The target is a Nudix hydrolase domain-containing protein, or possibly one domain of it.

Target sequence: MVYRRTDRGLEVFLVHPGGPFWAKQDDGAWSIPKGEFDASEDPLTAARREFTEETGFAVDGDFIPLAPIKQPSGKVVYTWIVGGDYDAALVRSNTFMLKGREYPEIDRAAWFDLAQARRKILRGQLGFLDDLEHLTRESAADRGDSGAPDSNTEPSAGGR

Starting minibinder sequence: QEEEELFLEELLRQLYRFFAQYADALLEAEEEDEDAEIIAIGRRLMQNPEFREFMRDYGDKINRRLMQEALAAYIEAVRARRRQ

This is the structural model for those sequences.
């Protein structure tokens, strides 16, 4: 999952599926960029390759693994977050065939703030947004944004 | 891996059964109108509570690829019937 920080806050990069079934669907139809990979391939390497195949963009940086999400089917899904910044209008997707006609795997992409992303994303992926929000809040706290070190340096028994 | 393939095959069969509920509409459509009928089927399925639950439970892993495969299989079956 690719995210960025803007003056107005955190945004996530989501993609919309191509083809006639999804053409008139919007809320609940967007997803993180992901695809199929060879089981013999390193999972992170596969995830980066699939991102490039679907979007035309290269992704690199500090990949942070998310907590696995257990789907209602019992399957466990592993995912990463990474920072990035792309012009979503420049997406160049691979394609698929349906009934002899070719369609893009991804017909559009966009950046959404977290509130918009929760409305747009597949319900099964909401947990990824929760994890992103949590990790970015902890990172800010580790940098002391919330007032560490404690400027209230009363002695341990200071008692006030 | 073999367990994942069997699971995906079962999901594909369930997707096909959902599409088959609209077989009459697609059978009556001209071939050039099939995209419009698929769009309409998509809207109807997204209002179906059973389908919405199915997509909530399984949509993340299989939504695009299995959807594409199920649609292709369903459309081919409909076209084969029309040739009768």
């Amino acid at each position: 999952m690719v995210y960025r920080r803007t003056d107005r806050g955190l945004e996530v990069f989501l993609v919309h599926p191509g083809g006639p079934f999804w053409a008139k669907q919007d809320d609940g139809a967007w997803s993180i960029p992901k695809g199929e990979f060879d089981a013999s391939e390193d999972p992170l390497t596969a995830a980066r390759r699939e991102f490039t195949e679907e979007t035309g963009f290269a992704v690199d940086g500090d990949f942070i693994p998310l907590a696995p999400i257990k789907q209602p089917s019992g399957k466990v899904v592993y995912t990463w977050i990474v920072g990035g910044d792309y012009d979503a209008a420049l997406v160049r997707s691979n394609t698929f065939m349906l009934k002899g006609r070719e369609y893009p795997e991804i017909d559009r992409a966009a950046w959404f703030d977290l509130a918009q992303a929760r409305r747009k994303i597949l319900r099964g992926q909401l947990g990824f947004l929760d994890d992103l929000e949590h990790l970015t809040r902890e990172s800010a706290a580790d940098r002391g944004d919330s007032g560490a070190p404690d400027s209230n340096t009363e002695p341990s028994a200071g008692g006030r | 891996q073999e367990e994942e393939e069997l699971f995906l095959e079962e999901l594909l069969r369930q997707l096909y059964r959902f599409f088959a509920q609209y077989a009459d509409a697609l059978l009556e459509a001209e071939e050039e109108d099939e995209d419009a009928e698929i769009i309409a089927i998509g809207r109807r399925l997204m209002q179906n509570p059973e389908f919405r639950e199915f997509m909530r439970d399984y949509g993340d892993k299989i939504n695009r690829r299995l959807m594409q495969e199920a649609l292709a299989a369903y459309i081919e079956a409909v076209r084969a019937r029309r040739r009768q």

Every structure and effect described here was predicted by computation, and none was measured.

## Mutant 1: F51W+I75M

F51W+I75M scored below the starting design. Binder F51, in helix 3, had rested against target F21, and binder I75, in helix 4, against target L98 and K99. The mutant could not be placed reliably on the target. Tryptophan may have been too bulky, or flexible methionine a poor substitute for branched isoleucine, but the two effects could not be separated. The starting design remained the current lead.

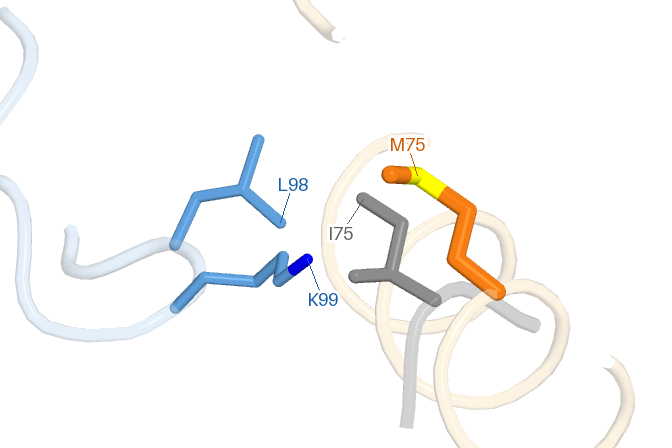
I75M beside target L98 and K99, with the old side chain gray, the new one orange and target residues blue. Here and below, any dashes link polar atoms that lie close in one sampled model; a bond that most other predictions lack is treated as absent in the text.

## Mutant 2: D60E

D60E scored level with the current lead and was not kept. In helix 3, binder D60 had formed a salt bridge with target K34 and a hydrogen bond with target Q71. The longer glutamate preserved the bridge and exchanged the hydrogen bond for packing against target G124. Elsewhere, binder D33 gained a salt bridge to target R101, while binder F19 and M46 lost touch with target F21. Gains and losses apparently balanced.

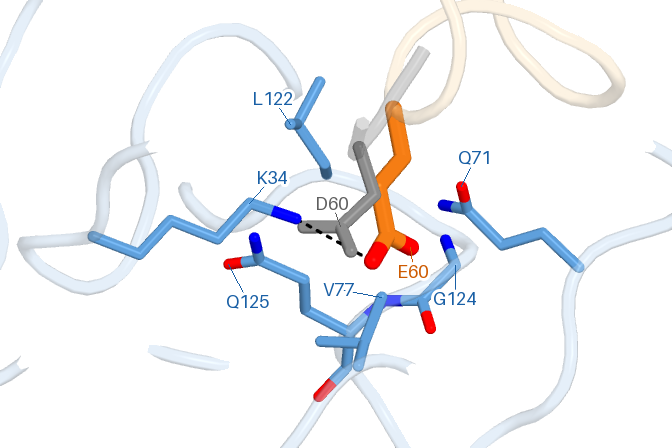
D60E among target K34, Q71, V77, L122, G124 and Q125.

## Mutant 3: I39L

The calculation disfavored I39L, and it was dropped. Binder I39, in helix 2, had lain against target P20, A23 and K24, whereas the leucine version had no dependable binding geometry. The two residues are equally large and similarly hydrophobic but branch at different carbons, so side-chain shape probably mattered here.

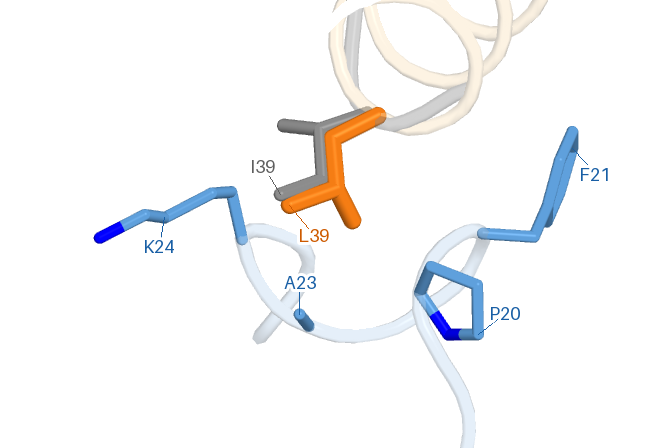
I39L, overlaid on the earlier design's pose, near target P20, F21, A23 and K24.

## Mutant 4: F19L

F19L was predicted to destabilize the complex and was discarded. Binder F19, in helix 1, had touched the ring of target F21, and with leucine the binder's placement became uncertain. That contact had also vanished in the D60E mutant at no net cost, so the phenylalanine may have mattered as much for supporting the binder's own helices.

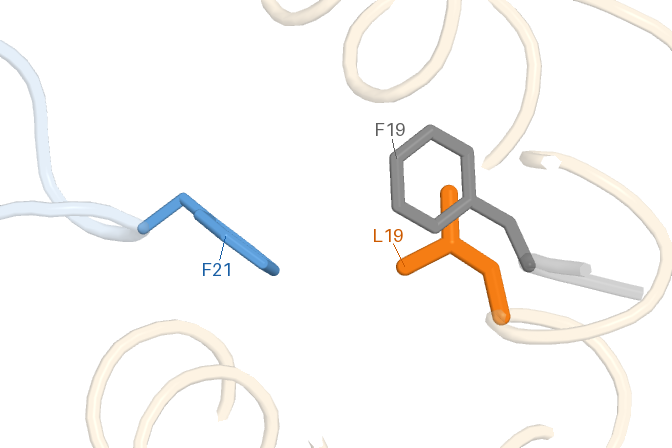
F19L next to target F21.

## Mutant 5: E4Q+R65N

E4Q+R65N left the predicted stability about unchanged, and neither mutation was retained. Binder E4 in helix 1 had formed a salt bridge with target K75, as had binder R65 in helix 4 with target E36. Afterwards, Q4 only grazed target S73, and N65 hydrogen-bonded to target E36. These charge pairs seemed dispensable when removed together, perhaps because water already competes strongly for charged groups on a protein surface.

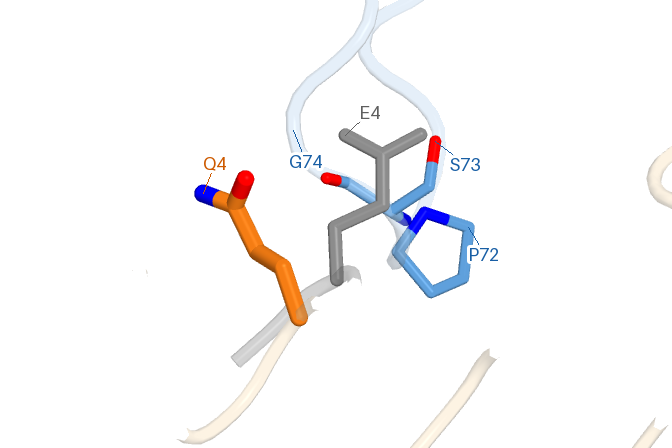
E4Q near target P72, S73 and G74, with the old binder overlaid on the new pose.

## Mutant 6: I39P+R64E

I39P+R64E scored below the current lead and was set aside. Binder I39 had covered target P20, A23 and K24. Binder R64, in helix 4, had packed against target P17 and I106 and formed salt bridges with target E54 and E105. No trustworthy arrangement of the complex emerged for the mutant. Proline interrupts the backbone hydrogen bonding of a helix, and glutamate at 64 would bring a negative charge to an acidic site. Either could have accounted for the result.

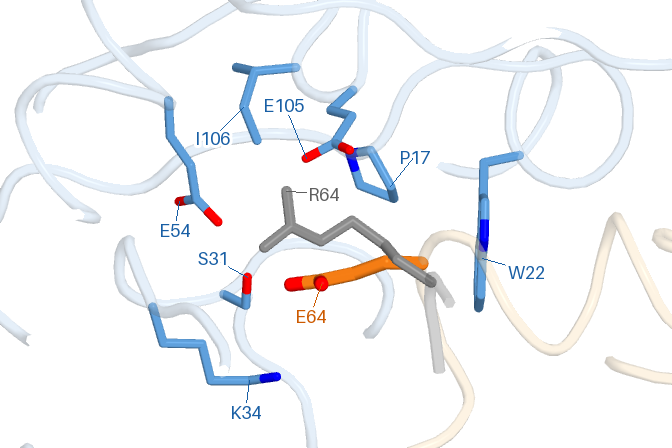
R64E among target P17, W22, S31, K34, E54, E105 and I106.

## Mutant 7: Q68F

Q68F was disfavored by the calculation and went no further. Binder Q68, in helix 4, had leaned on target F96 and hydrogen-bonded to target E105. With phenylalanine, the model did not settle on a convincing complex. Although aromatic target residues lay nearby, the position may have needed a polar tip, which a hydrophobic ring cannot supply.

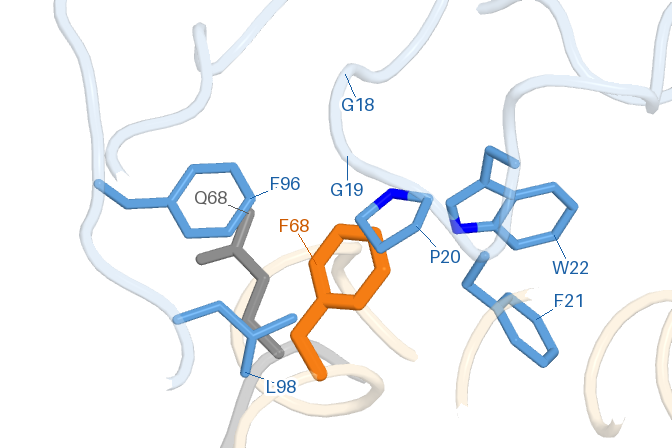
Q68F beside target G18, G19, P20, F21, W22, F96 and L98.

## Mutant 8: K61D

K61D was predicted to stabilize the complex and became the current lead. Binder K61, in helix 3, had pressed against target K75, bringing like charges together. The short aspartate instead nestled against target Q71 and S73, hydrogen-bonding to both the side chain and the backbone of S73. Relief of repulsion and the new bonds probably both helped.

The surrounding interface shifted too. Binder Y58 reached target P72, the backbone of binder D60 bonded to target Q71, and binder R65 replaced Q68 against target F96. Binder Q68 also lost its bond to target E105, and binder F19 its contact with target F21.

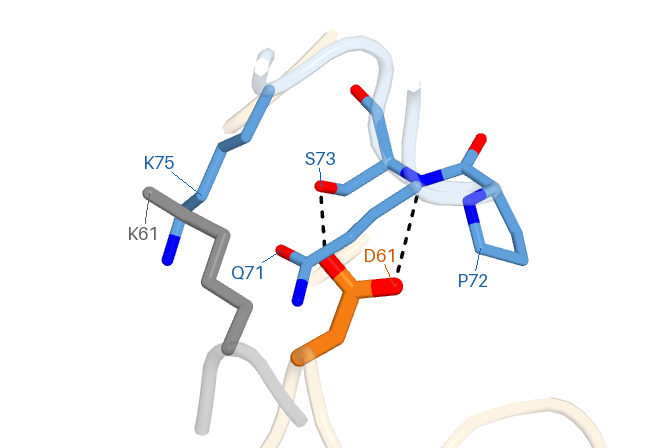
K61D with target Q71, P72, S73 and K75.

## Mutant 9: D35N

D35N made no appreciable difference to the calculation and was not adopted. Binder D35, in helix 2, had touched target P20, formed a salt bridge with target R101 and hydrogen-bonded to target Y103. Asparagine gave up the salt bridge but still lay against P20 and R101 and bonded to Y103. Binder Q68 and E69 meanwhile slipped away from target L98. A small polar side chain seemed sufficient at 35, with or without a charge.

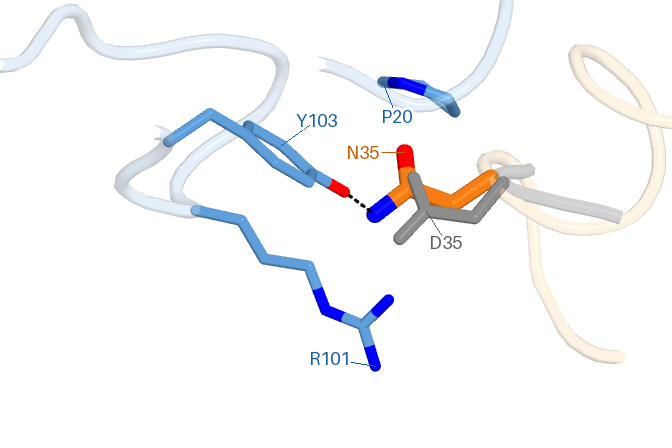
D35N near target P20, R101 and Y103.

## Mutant 10: G42S

G42S scored above the current lead and replaced it. Binder G42, in helix 2, had only brushed target F21 and Q25. Serine packed against F21 and formed hydrogen bonds with the F21 backbone and with Q25. It probably filled a small gap while giving polar target groups a partner, and replacing flexible glycine may also have steadied the helix.

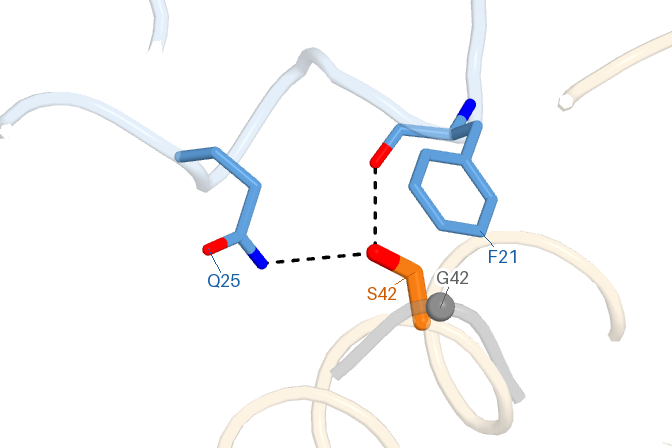
G42S beside target F21 and Q25.

## Mutant 11: E76Q

E76Q scored about the same as the current lead, which stayed in place. Binder E76, in helix 4, had lain against target K99 and formed a salt bridge with it. Glutamine hydrogen-bonded to the same lysine, and this neutral interaction apparently served about as well.

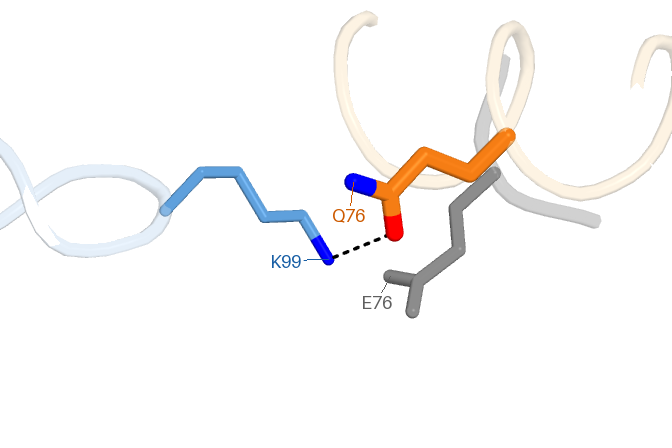
E76Q next to target K99.

## Mutant 12: M46F+M67F

The calculation favored M46F+M67F, and both mutations entered the current lead. In helix 2, binder F46 kept the methionine's contacts with target F21, W22 and Q25. In helix 4, binder M67 had touched target F21, and F67 extended to W22 as well. Binder M55 also came against target W22.

Rigid rings plausibly fitted this aromatic patch more snugly than flexible methionines, although neither mutation was tested alone. The predicted gain came despite lost contacts between binder S42 and target Q25, binder L45 and target F21, and binder R64 and target E54.

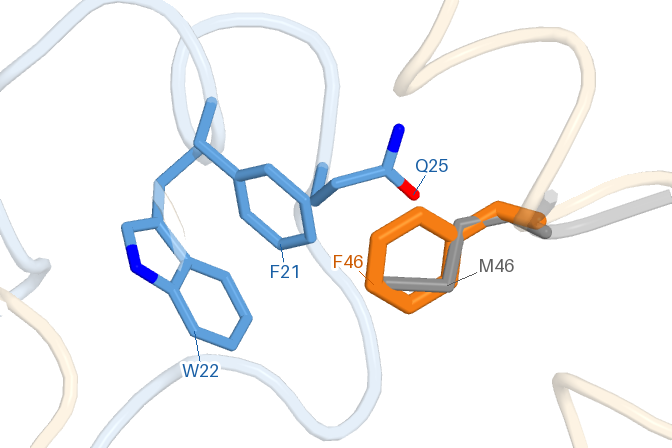
M46F with target F21, W22 and Q25.

## Mutant 13: R43P

R43P was predicted to destabilize the complex and was not carried forward. Binder R43, in helix 2, had rested against target K24, and proline did the same. Binder S42 regained its bond to target Q25, while binder E4 lost contact with target K75. These small shifts did little to explain the result. A likelier cause was strain in the helix, since proline has no backbone NH to donate a hydrogen bond.

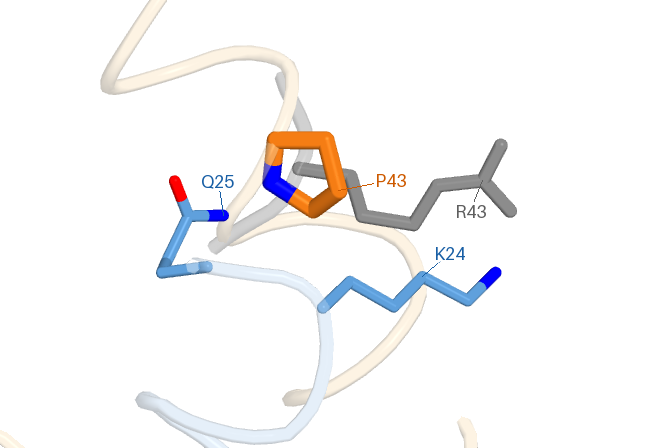
R43P near target K24 and Q25.

## Mutant 14: D60Y

D60Y was neither favored nor disfavored, so the current lead stood. By this stage, binder D60 hydrogen-bonded to target Q71 and Q125, with its backbone also bonding to Q71. Tyrosine traded these bonds for packing against target P72 and G124. Binder R64 recovered its salt bridge with target E54 but lost packing against target W22 and a bond to target S31. Together with D60E, this suggested that position 60 had room for quite different side chains.

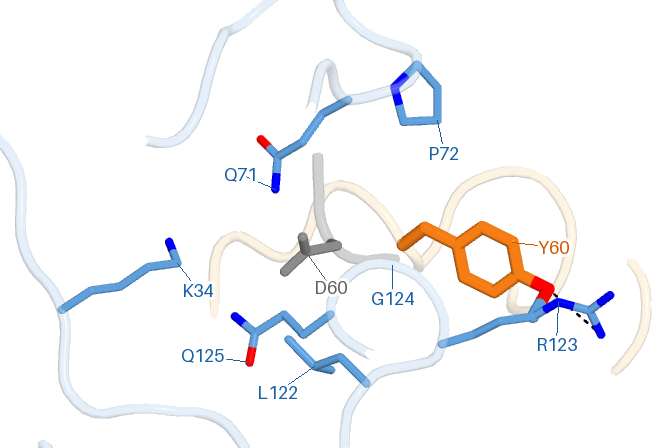
D60Y among target K34, Q71, P72, L122, R123, G124 and Q125.

## Mutant 15: Q68L

Q68L scored below the current lead and was discarded. Binder Q68 had come to hydrogen-bond with the backbone of target G18 and F21 while touching target G19, F21, W22 and L98. Leucine packed against target F21, W22, F96 and L98 but could form no side-chain hydrogen bonds. Binder D60 and R64 also lost backbone bonds to target Q71 and W22, respectively, though binder D61 gained a salt bridge with target K75. As with Q68F, hydrophobic bulk apparently could not replace the amide.

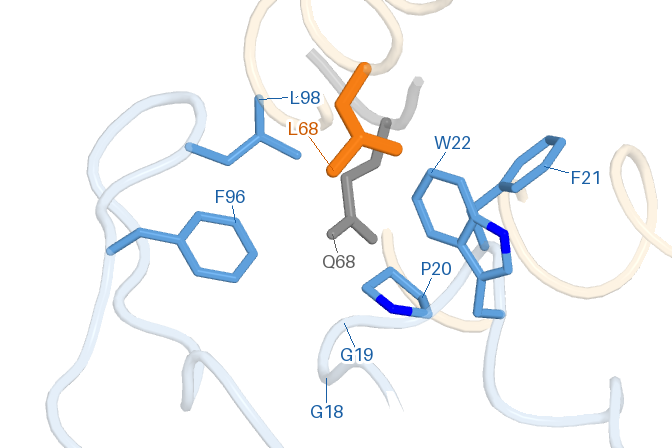
Q68L beside target G18, G19, P20, F21, W22, F96 and L98.

## Mutant 16: L15Q

L15Q was predicted to stabilize the complex and became the current lead. Neither leucine nor glutamine at this helix 1 position made lasting contact with the target. Elsewhere, binder L45 returned to target F21, and binder D60 and R64 bonded to the backbone of target G124 and A29, respectively. Binder R43 left target K24, binder Y58 left target P72, and binder D60 lost a bond to target Q71. The effect was presumably indirect, perhaps a small adjustment of the helices, and the contacts did not establish its cause.

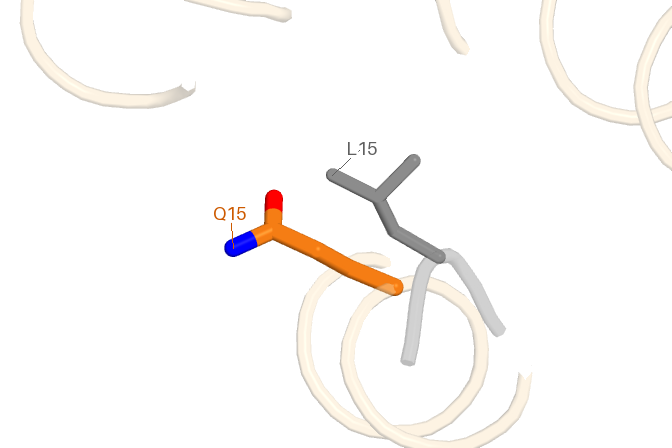
L15Q, with no target residue close enough to be drawn.

## The resulting design

The best design carried L15Q+G42S+M46F+K61D+M67F. It scored far above the starting design, and its interface was predicted with confidence.

Final sequence: QEEEELFLEELLRQQYRFFAQYADALLEAEEEDEDAEIIAISRRLFQNPEFREFMRDYGDDINRRLFQEALAAYIEAVRARRRQ

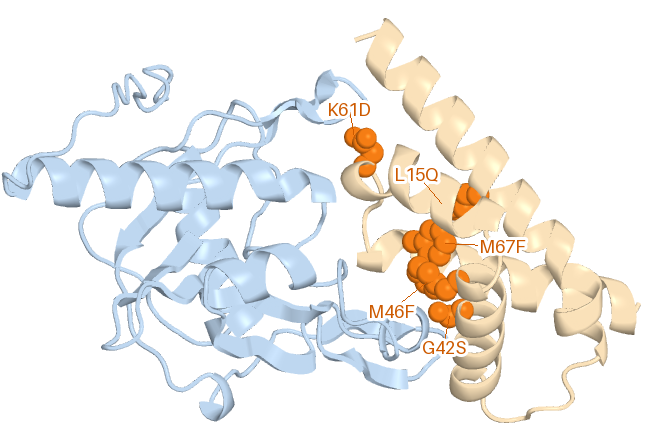
The whole final complex, with the target pale blue, the binder pale orange and the side chains that differ from the start as orange spheres.

## What the predictions favored for this target

The predictions favored a close hydrophobic fit around target P20, F21 and W22. Binder I38, I39, L45, F46, F51, M55, F67 and L71 supplied it, with phenylalanines at 46 and 67 preferred as a pair over methionines. Shape seemed important, since isoleucine was preferred to leucine at 39 and phenylalanine to leucine at 19.

The calculation also favored polar side chains that could reach the target backbone: a small serine at binder position 42 for target F21, glutamine at 68 for target G18 and F21, and aspartate at 61 for target S73. Binder R64 lay against target P17 and W22 and bonded to the backbone of A29, although it was never mutated alone. Binder positions 35, 60 and 76 tolerated losing their charge, as did 4 and 65 together. Away from the interface, glutamine was preferred to leucine at 15.

The predictions argued against lysine at binder position 61 near target K75, hydrophobic replacements at 68 and proline at 43 in helix 2. F51W+I75M and I39P+R64E were also disfavored, though only as pairs.